Interviewer: The target is an addiction module toxin of the RelE/StbE family, from Ligilactobacillus salivarius: MEEYKVIIGREYIQDYEDLELYLANSSMYESNRKKILDLIDRDLDRLKTSPYIGARLDSRISIPNDYRYLVSGDYLQFYKISNNVVKVYRLVYAKSDYLTTLRL

The starting nanobody, numbered sequentially along its chain, is: EVQLVESGGGLVQPGGSLRLSCAASGFIDKLASQGWFRQAPGQEREFVAWIAWFKGNIYYSDSAKGRFTISRDNAKNTVYLQMNSLKPEDTGVYFCAKDDEGDGERESFDSWGQGTQVTVSS

Co-folded model of the target and the binder:
Amino acid sequence: MEEYKVIIGREYIQDYEDLELYLANSSMYESNRKKILDLIDRDLDRLKTSPYIGARLDSRISIPNDYRYLVSGDYLQFYKISNNVVKVYRLVYAKSDYLTTLRL
Amino acid sequence: EVQLVESGGGLVQPGGSLRLSCAASGFIDKLASQGWFRQAPGQEREFVAWIAWFKGNIYYSDSAKGRFTISRDNAKNTVYLQMNSLKPEDTGVYFCAKDDEGDGERESFDSWGQGTQVTVSS
């Protein structure tokens, strides 16, 4: 079974921490906040062995790019694959202006 | 400035076990990753194992998979390499390294320890 080196980018880490803070300040029950983060974590972990499960972004937009993304509830996790390395770039709300966030 | 100090090397028989430690003196950025490399005489420095601070992501070389385990103790600011089922080809100087860029490529590691000798011989 092939394993991939999953590298988490600096901006993704900031996105994740921003989400944690946002959820902590919400009126949402603790169990729901945990469910959101657990789903994101589980889907991220799948990239270690199954990085091609994410959809290709170039199937949804006309701008050439190499992004793939995971759908984790209301959030998207954008990443790229190069050889045996998976680099994870951004964690965004699905209805956000993520093309601007990805600088596309 | 972060200083990395390896320990735990020694002489062991084939099939034996060793646990290497890499103690860091100073602040480790939570964006950093750390790794273990090894070098036999006359050979290139070879990647062994890697661990990221964020979410504890781990990656092993093919030669380490199934035999070695990398781990981190944040309270002690220390990364470990548990080496089991050791073979003569595991002989070499083992180096601990830190990568602040998060790239994980050999040339992106910017801090290195002085190394600890591991010798596997009958």
């Amino acid at each position: 079974m092939e394993e991939y080196k999953v590298i988490i980018g600096r901006e993704y880490i900031q996105d994740y921490e921003d989400l944690e803070l946002y959820l902590a300040n919400s009126s949402m029950y603790e169990s729901n906040r945990k469910k959101i983060l657990d789903l994101i974590d589980r889907d991220l972990d799948r990239l270690k062995t199954s990085p091609y499960i994410g959809a290709r972004l170039d199937s949804r937009i006309s701008i050439p790019n190499d992004y793939r993304y995971l759908v984790s509830g209301d959030y998207l996790q954008f990443y790229k694959i190069s050889n045996n390395v998976v680099k994870v770039y951004r964690l965004v709300y699905a209805k956000s202006d993520y093309l601007t966030t990805l600088r596309l | 400035e972060v200083q990395l100090v390896e320990s735990g090397g020694g002489l062991v028989q084939p099939g034996g076990s060793l646990r290497l430690s890499c103690a860091a003196s100073g602040f480790i950025d939570k964006l950093a990753s750390q790794g273990w490399f090894r070098q036999a005489p006359g050979q290139e420095r070879e990647f062994v194992a890697w661990i990221a601070w964020f979410k504890g992501n781990i990656y092993y070389s093919d030669s380490a998979k199934g035999r070695f385990t990398i781990s981190r103790d944040n309270a002690k600011n220390t990364v470990y390499l548990q080496m089991n089922s050791l073979k003569p080809e595991d002989t070499g100087v083992y180096f601990c390294a830190k990568d602040d860029e998060g790239d994980g490529e050999r040339e992106s590691f910017d801090s290195w320890g002085q190394g600890t000798q591991v010798t596997v011989s009958s």

Designer: Every structure and binding outcome here is computed; none is measured.

Interviewer: What consequence does the nanobody substitution Y59F have for binding?

Designer: Essentially none is predicted, so the starting design remains the current lead. This CDR2 ring still rests against target Y4 and K5, but loses its hydrogen bond to target N84, suggesting the hydroxyl is dispensable.

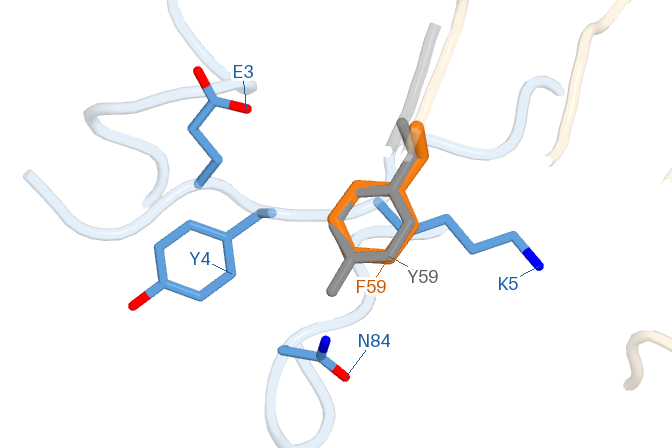
Y59F beside target E3, Y4, K5 and N84, with the old side chain gray, the new one orange and target residues blue. Here and below, any dashes link polar atoms that lie close in one sampled model; a bond that most other predictions lack is treated as absent in the text.

Interviewer: How does F54L compare with the current lead?

Designer: It probably underperforms badly. F54, in CDR2, nestles among target I8, Y12, I13 and Y16. With leucine there is no reliable model of the complex; perhaps it is too small for that hydrophobic patch.

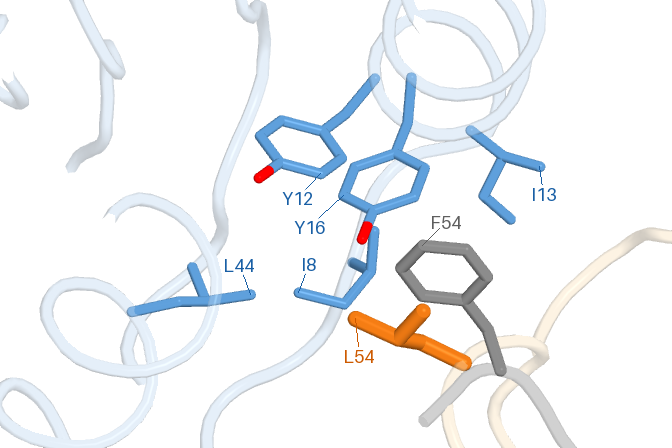
F54L with target I8, Y12, I13, Y16 and L44.

Interviewer: Which way does affinity move with F54R?

Designer: Sharply downward, in the prediction. Again the binder cannot be placed with confidence. A charged arginine likely suits the ring's nonpolar surroundings poorly.

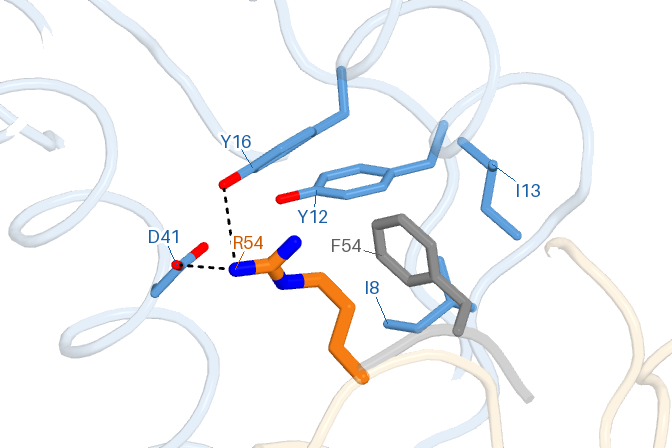
F54R with target I8, Y12, I13, Y16 and D41.

Interviewer: Suppose I claim I58D+G104P binds better than the current lead. Do you agree?

Designer: Yes, it is predicted to bind better and becomes the current lead. In CDR2, I58 has no lasting contact, whereas D58 forms a salt bridge and a backbone hydrogen bond with target K48. In CDR3, proline trades glycine's backbone hydrogen bond to target K5 for one to K87, and lies against target G9, K87 and Y89. Binder E101 and G102 also gain hydrogen bonds to target R10, and binder E105 to target Y89. Either substitution could be responsible.

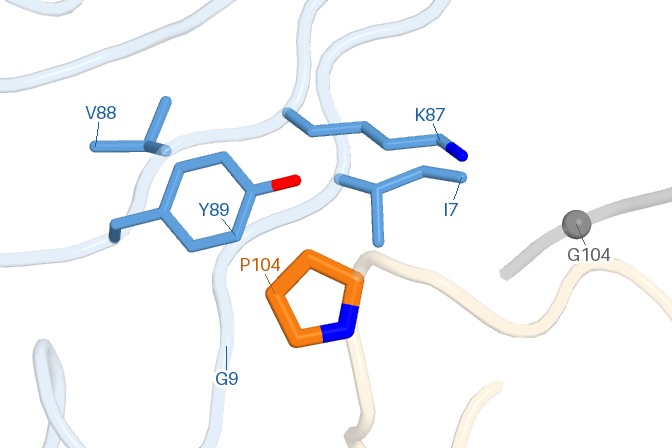
G104P near target I7, G9, K87 and Y89, with the old binder laid onto the new pose.

Interviewer: Does D58H+D100E weaken the interaction?

Designer: Yes, the modelled interaction weakens. H58 only grazes target K48, losing the salt bridge and hydrogen bond, while E100 in CDR3 loses a faint contact with target R10. The missing charge pair is a plausible cause, though it isn't isolated.

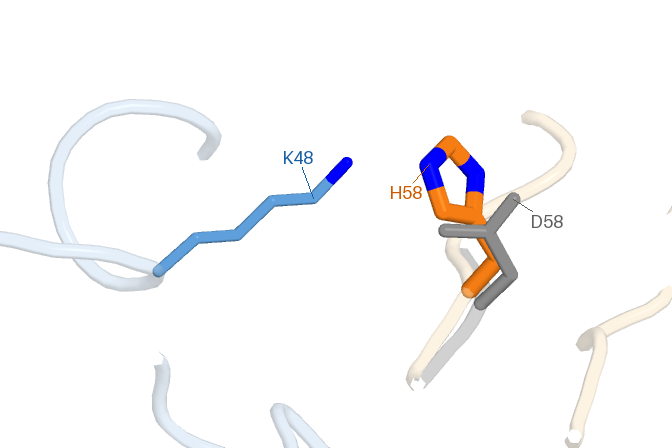
D58H beside target K48.

Interviewer: What does Q34I do to binding?

Designer: Predicted binding becomes stronger, and this mutant is now the current lead. Neither side chain at this CDR1 position steadily touches the target. Binder E107 moves its salt bridge from target K87 to K5, and binder P104 loses its hydrogen bond to target K87. These shifts don't clearly explain the gain.

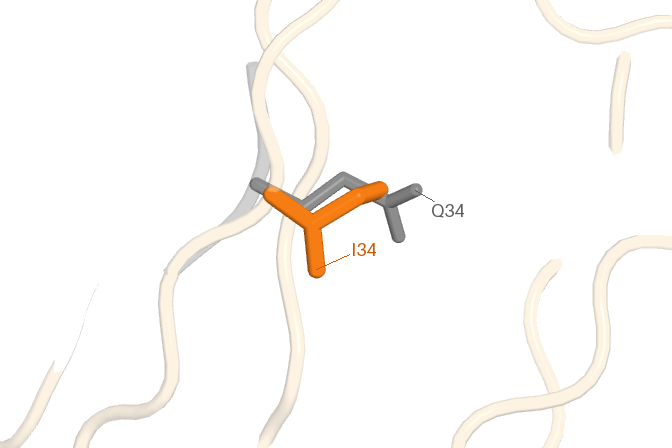
Q34I, with no target residue close enough to draw.

Interviewer: How do you rate F54I+Y59E against the current lead?

Designer: It probably falls far short, and no trustworthy pose emerges. It removes both the ring in the hydrophobic patch and the ring against target Y4 and K5. The earlier mutants suggest losing F54 could be enough.

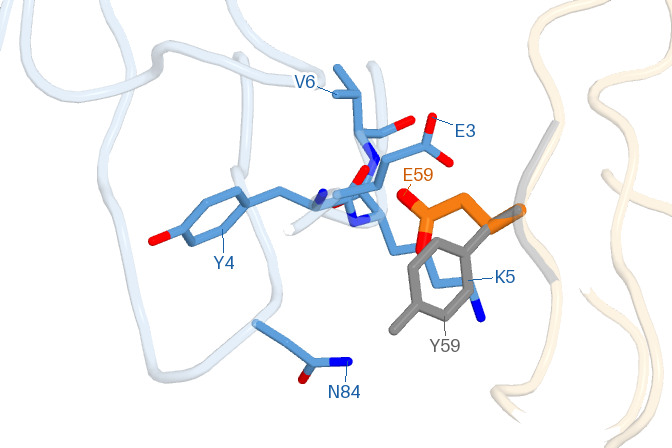
Y59E near target Y4, K5 and N84, with the mutant laid onto the earlier design's pose.

Interviewer: Where does affinity go with S33L+P104G?

Designer: Upward, by prediction, making this the current lead. L33 in CDR1 brushes target I7, where serine has no steady contact. Restoring G104 gives up proline's packing for light contact with target K5 and I7, and binder G102 and E105 lose their bonds to target R10, K87 and Y89. Meanwhile, binder D29 gains a salt bridge with target R10, and binder L31 reaches target G9. A closer fit at CDR1 may outweigh the CDR3 losses.

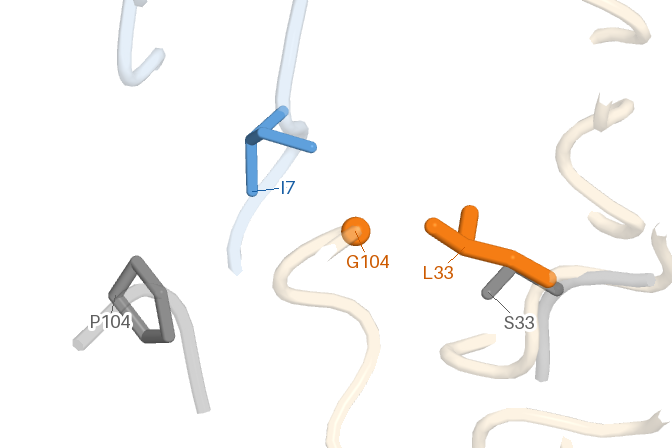
S33L+P104G near target I7, with the old binder laid onto the new pose.

Interviewer: Agree or disagree: D58Y+Y59Q binds better than the current lead?

Designer: Disagree; it is expected to bind worse. Y58 leans on target K48 and keeps the backbone hydrogen bond, but cannot form the salt bridge. Q59 keeps target K5 but loses Y4. A new salt bridge from binder E105 to target K5 apparently doesn't compensate.

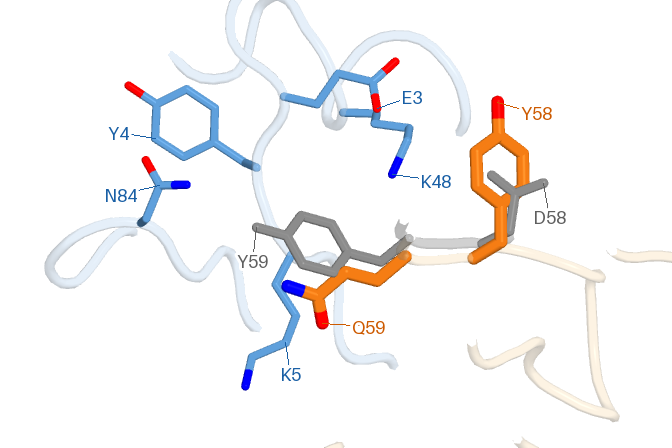
D58Y+Y59Q with target Y4, K5, K48 and N84.

Interviewer: Does L33D weaken the interaction?

Designer: Yes, greatly, in the model. The light contact with target I7 disappears, binder D29 loses target R10, and binder L31 loses target G9. A charge in place of leucine may unsettle CDR1.

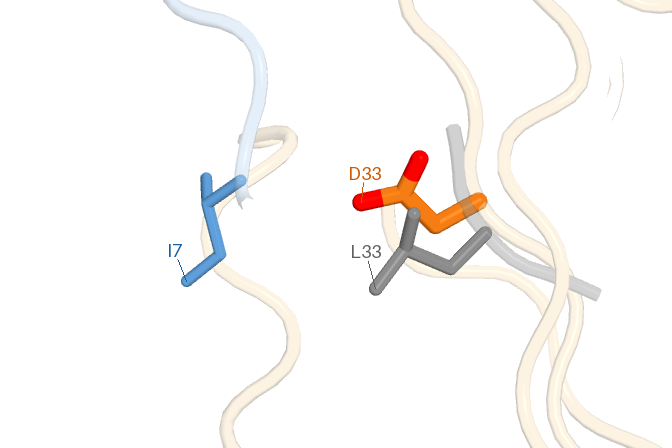
L33D beside target I7.

Interviewer: What is the consequence of D29W+G102S?

Designer: Computed binding becomes much weaker. S102 skims target I7 just as glycine does, but W29 loses the salt bridge with target R10. Binder K30 and L31 also lose their packing against target I13, and L31 against target G9, so the bulky tryptophan may displace CDR1.

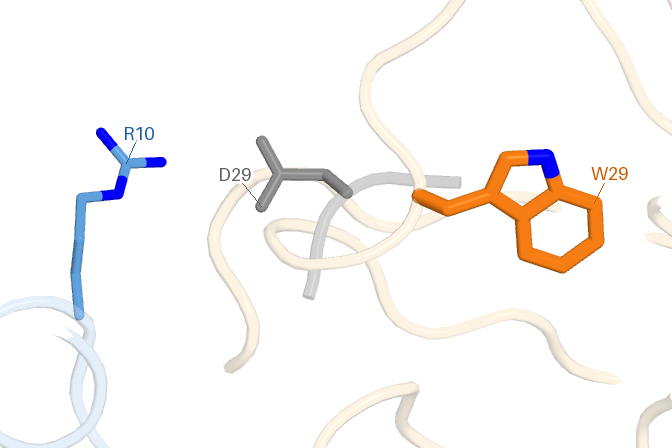
D29W beside target R10.

Interviewer: How does F54L+N57I measure up to the current lead?

Designer: It probably does far worse. Of the hydrophobic patch, L54 retains only target I13. In CDR2, I57 exchanges asparagine's hydrogen bond to the target V6 backbone for packing against target V6, L44, D45 and K48, and binder D58 loses its hydrogen bond to K48. F54L is already costly alone, so the share due to N57I is unclear.

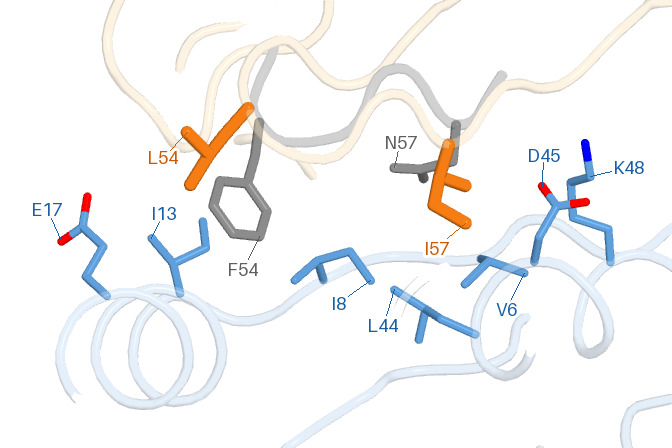
F54L+N57I with target V6, I8, I13, L44, D45 and K48.

Interviewer: In which direction does A52S+K55R move affinity?

Designer: Downward, according to the prediction. In CDR2, R55 keeps lysine's hydrogen bond and packing with target Y16 and its salt bridge with target D41, while binder position 52 has no stable contact either way. The contacts don't explain the drop.

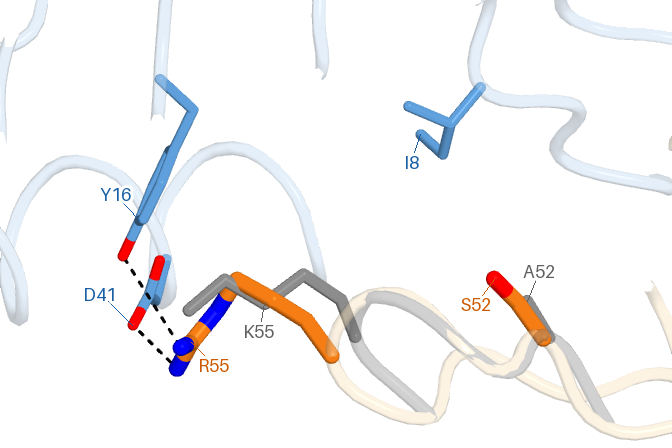
A52S+K55R with target I8, Y16 and D41.

Interviewer: Say I claim D29Q+K55H beats the current lead. Would you agree?

Designer: No; predicted binding is about equal, and the current lead stays. Q29 loses the salt bridge with target R10. H55 gives up lysine's bonds to target Y16 and D41, instead sitting against target I8, D41 and L44 and hydrogen bonding to D45. Binder F54 also loses some packing. The new contacts may offset the losses.

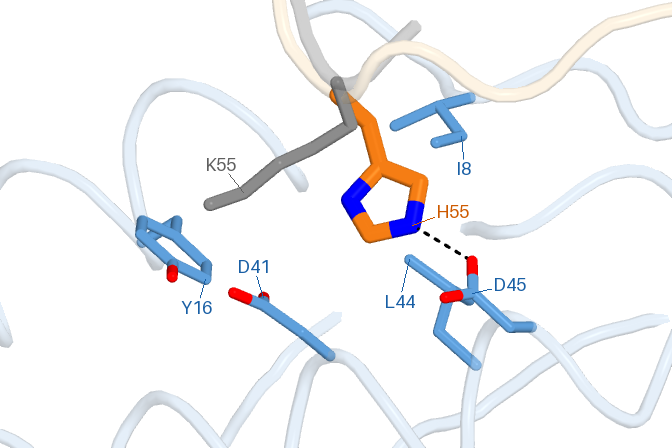
K55H with target I8, Y16, D41, L44 and D45.

Interviewer: Does D29S+N57T loosen the interaction?

Designer: Yes, it is predicted to weaken. S29 loses target R10, and T57 touches target V6 without asparagine's hydrogen bond to its backbone. Binder D58 also loses its hydrogen bond to target K48. Since the previous mutant tolerates losing D29, N57T is the likelier cause.

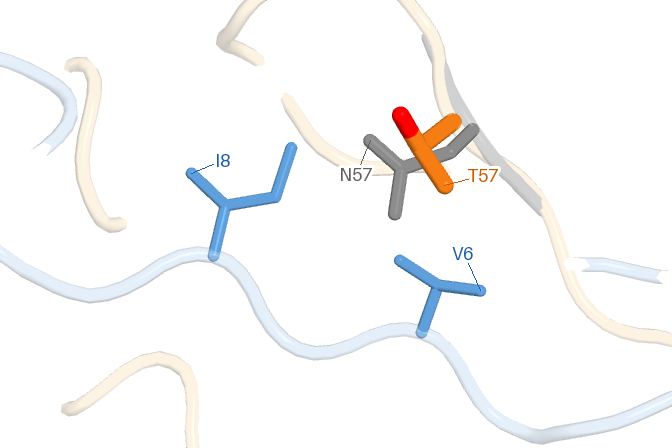
N57T beside target V6 and I8.

Interviewer: What effect does N57R have on binding?

Designer: Modelled binding becomes weaker. Arginine reaches target L44 and forms a salt bridge with D45, but abandons the target V6 backbone. This single substitution suggests that asparagine's short, directional hydrogen bond is worth more than the new charge pair.

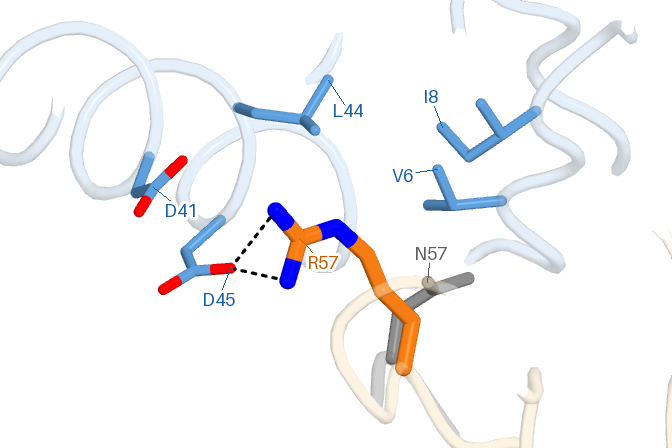
N57R with target V6, I8, D41, L44 and D45.

Interviewer: How does L31W+G104V compare with the current lead?

Designer: It probably matches it, and isn't carried forward. W31 keeps target R10 but loses G9 and I13, and binder D29 loses its salt bridge. V104 settles against target G9, K87 and Y89, much as proline does, and binder G102 and E105 regain their bonds. Gains in CDR3 may balance losses in CDR1.

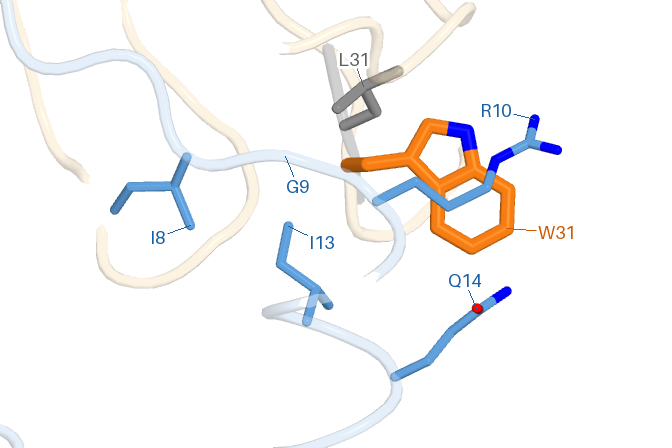
L31W with target I8, G9, R10, I13 and Q14.

Interviewer: Which design ranks highest overall?

Designer: The one carrying S33L+Q34I+I58D, with a confidently modelled interface and far better predicted binding than the start: EVQLVESGGGLVQPGGSLRLSCAASGFIDKLALIGWFRQAPGQEREFVAWIAWFKGNDYYSDSAKGRFTISRDNAKNTVYLQMNSLKPEDTGVYFCAKDDEGDGERESFDSWGQGTQVTVSS

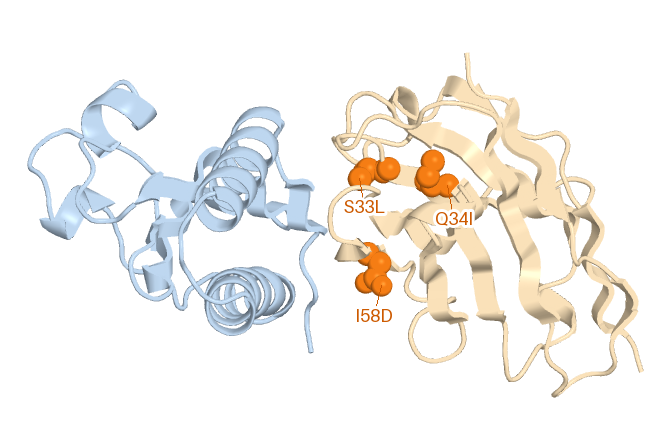
The whole final complex, with the target pale blue, the binder pale orange and side chains that differ from the start as orange spheres.

Interviewer: So what does this target want from a binder?

Designer: The predictions favor an interface centered on CDR2. That means phenylalanine at binder position 54 for target I8, Y12, I13 and Y16, asparagine at 57 for the target V6 backbone, aspartate at 58 for target K48, and an aromatic ring at 59 for target Y4 and K5. Binder W50 covers target K5 and I7, and binder K55 engages target Y16 and D41, although histidine is tolerated there alongside D29Q.

In CDR1, they favor hydrophobic residues at 33 and 34, despite little direct contact. Binder K30 pairs with target E17, and binder L31 lies against target G9, R10 and I13. The salt bridge from binder D29 and the CDR3 contacts appear more negotiable.

The predictions argue against replacing binder F54 or N57 or putting aspartate at 33, and, less certainly, against a bulky residue at 29 or removing the charge at 58.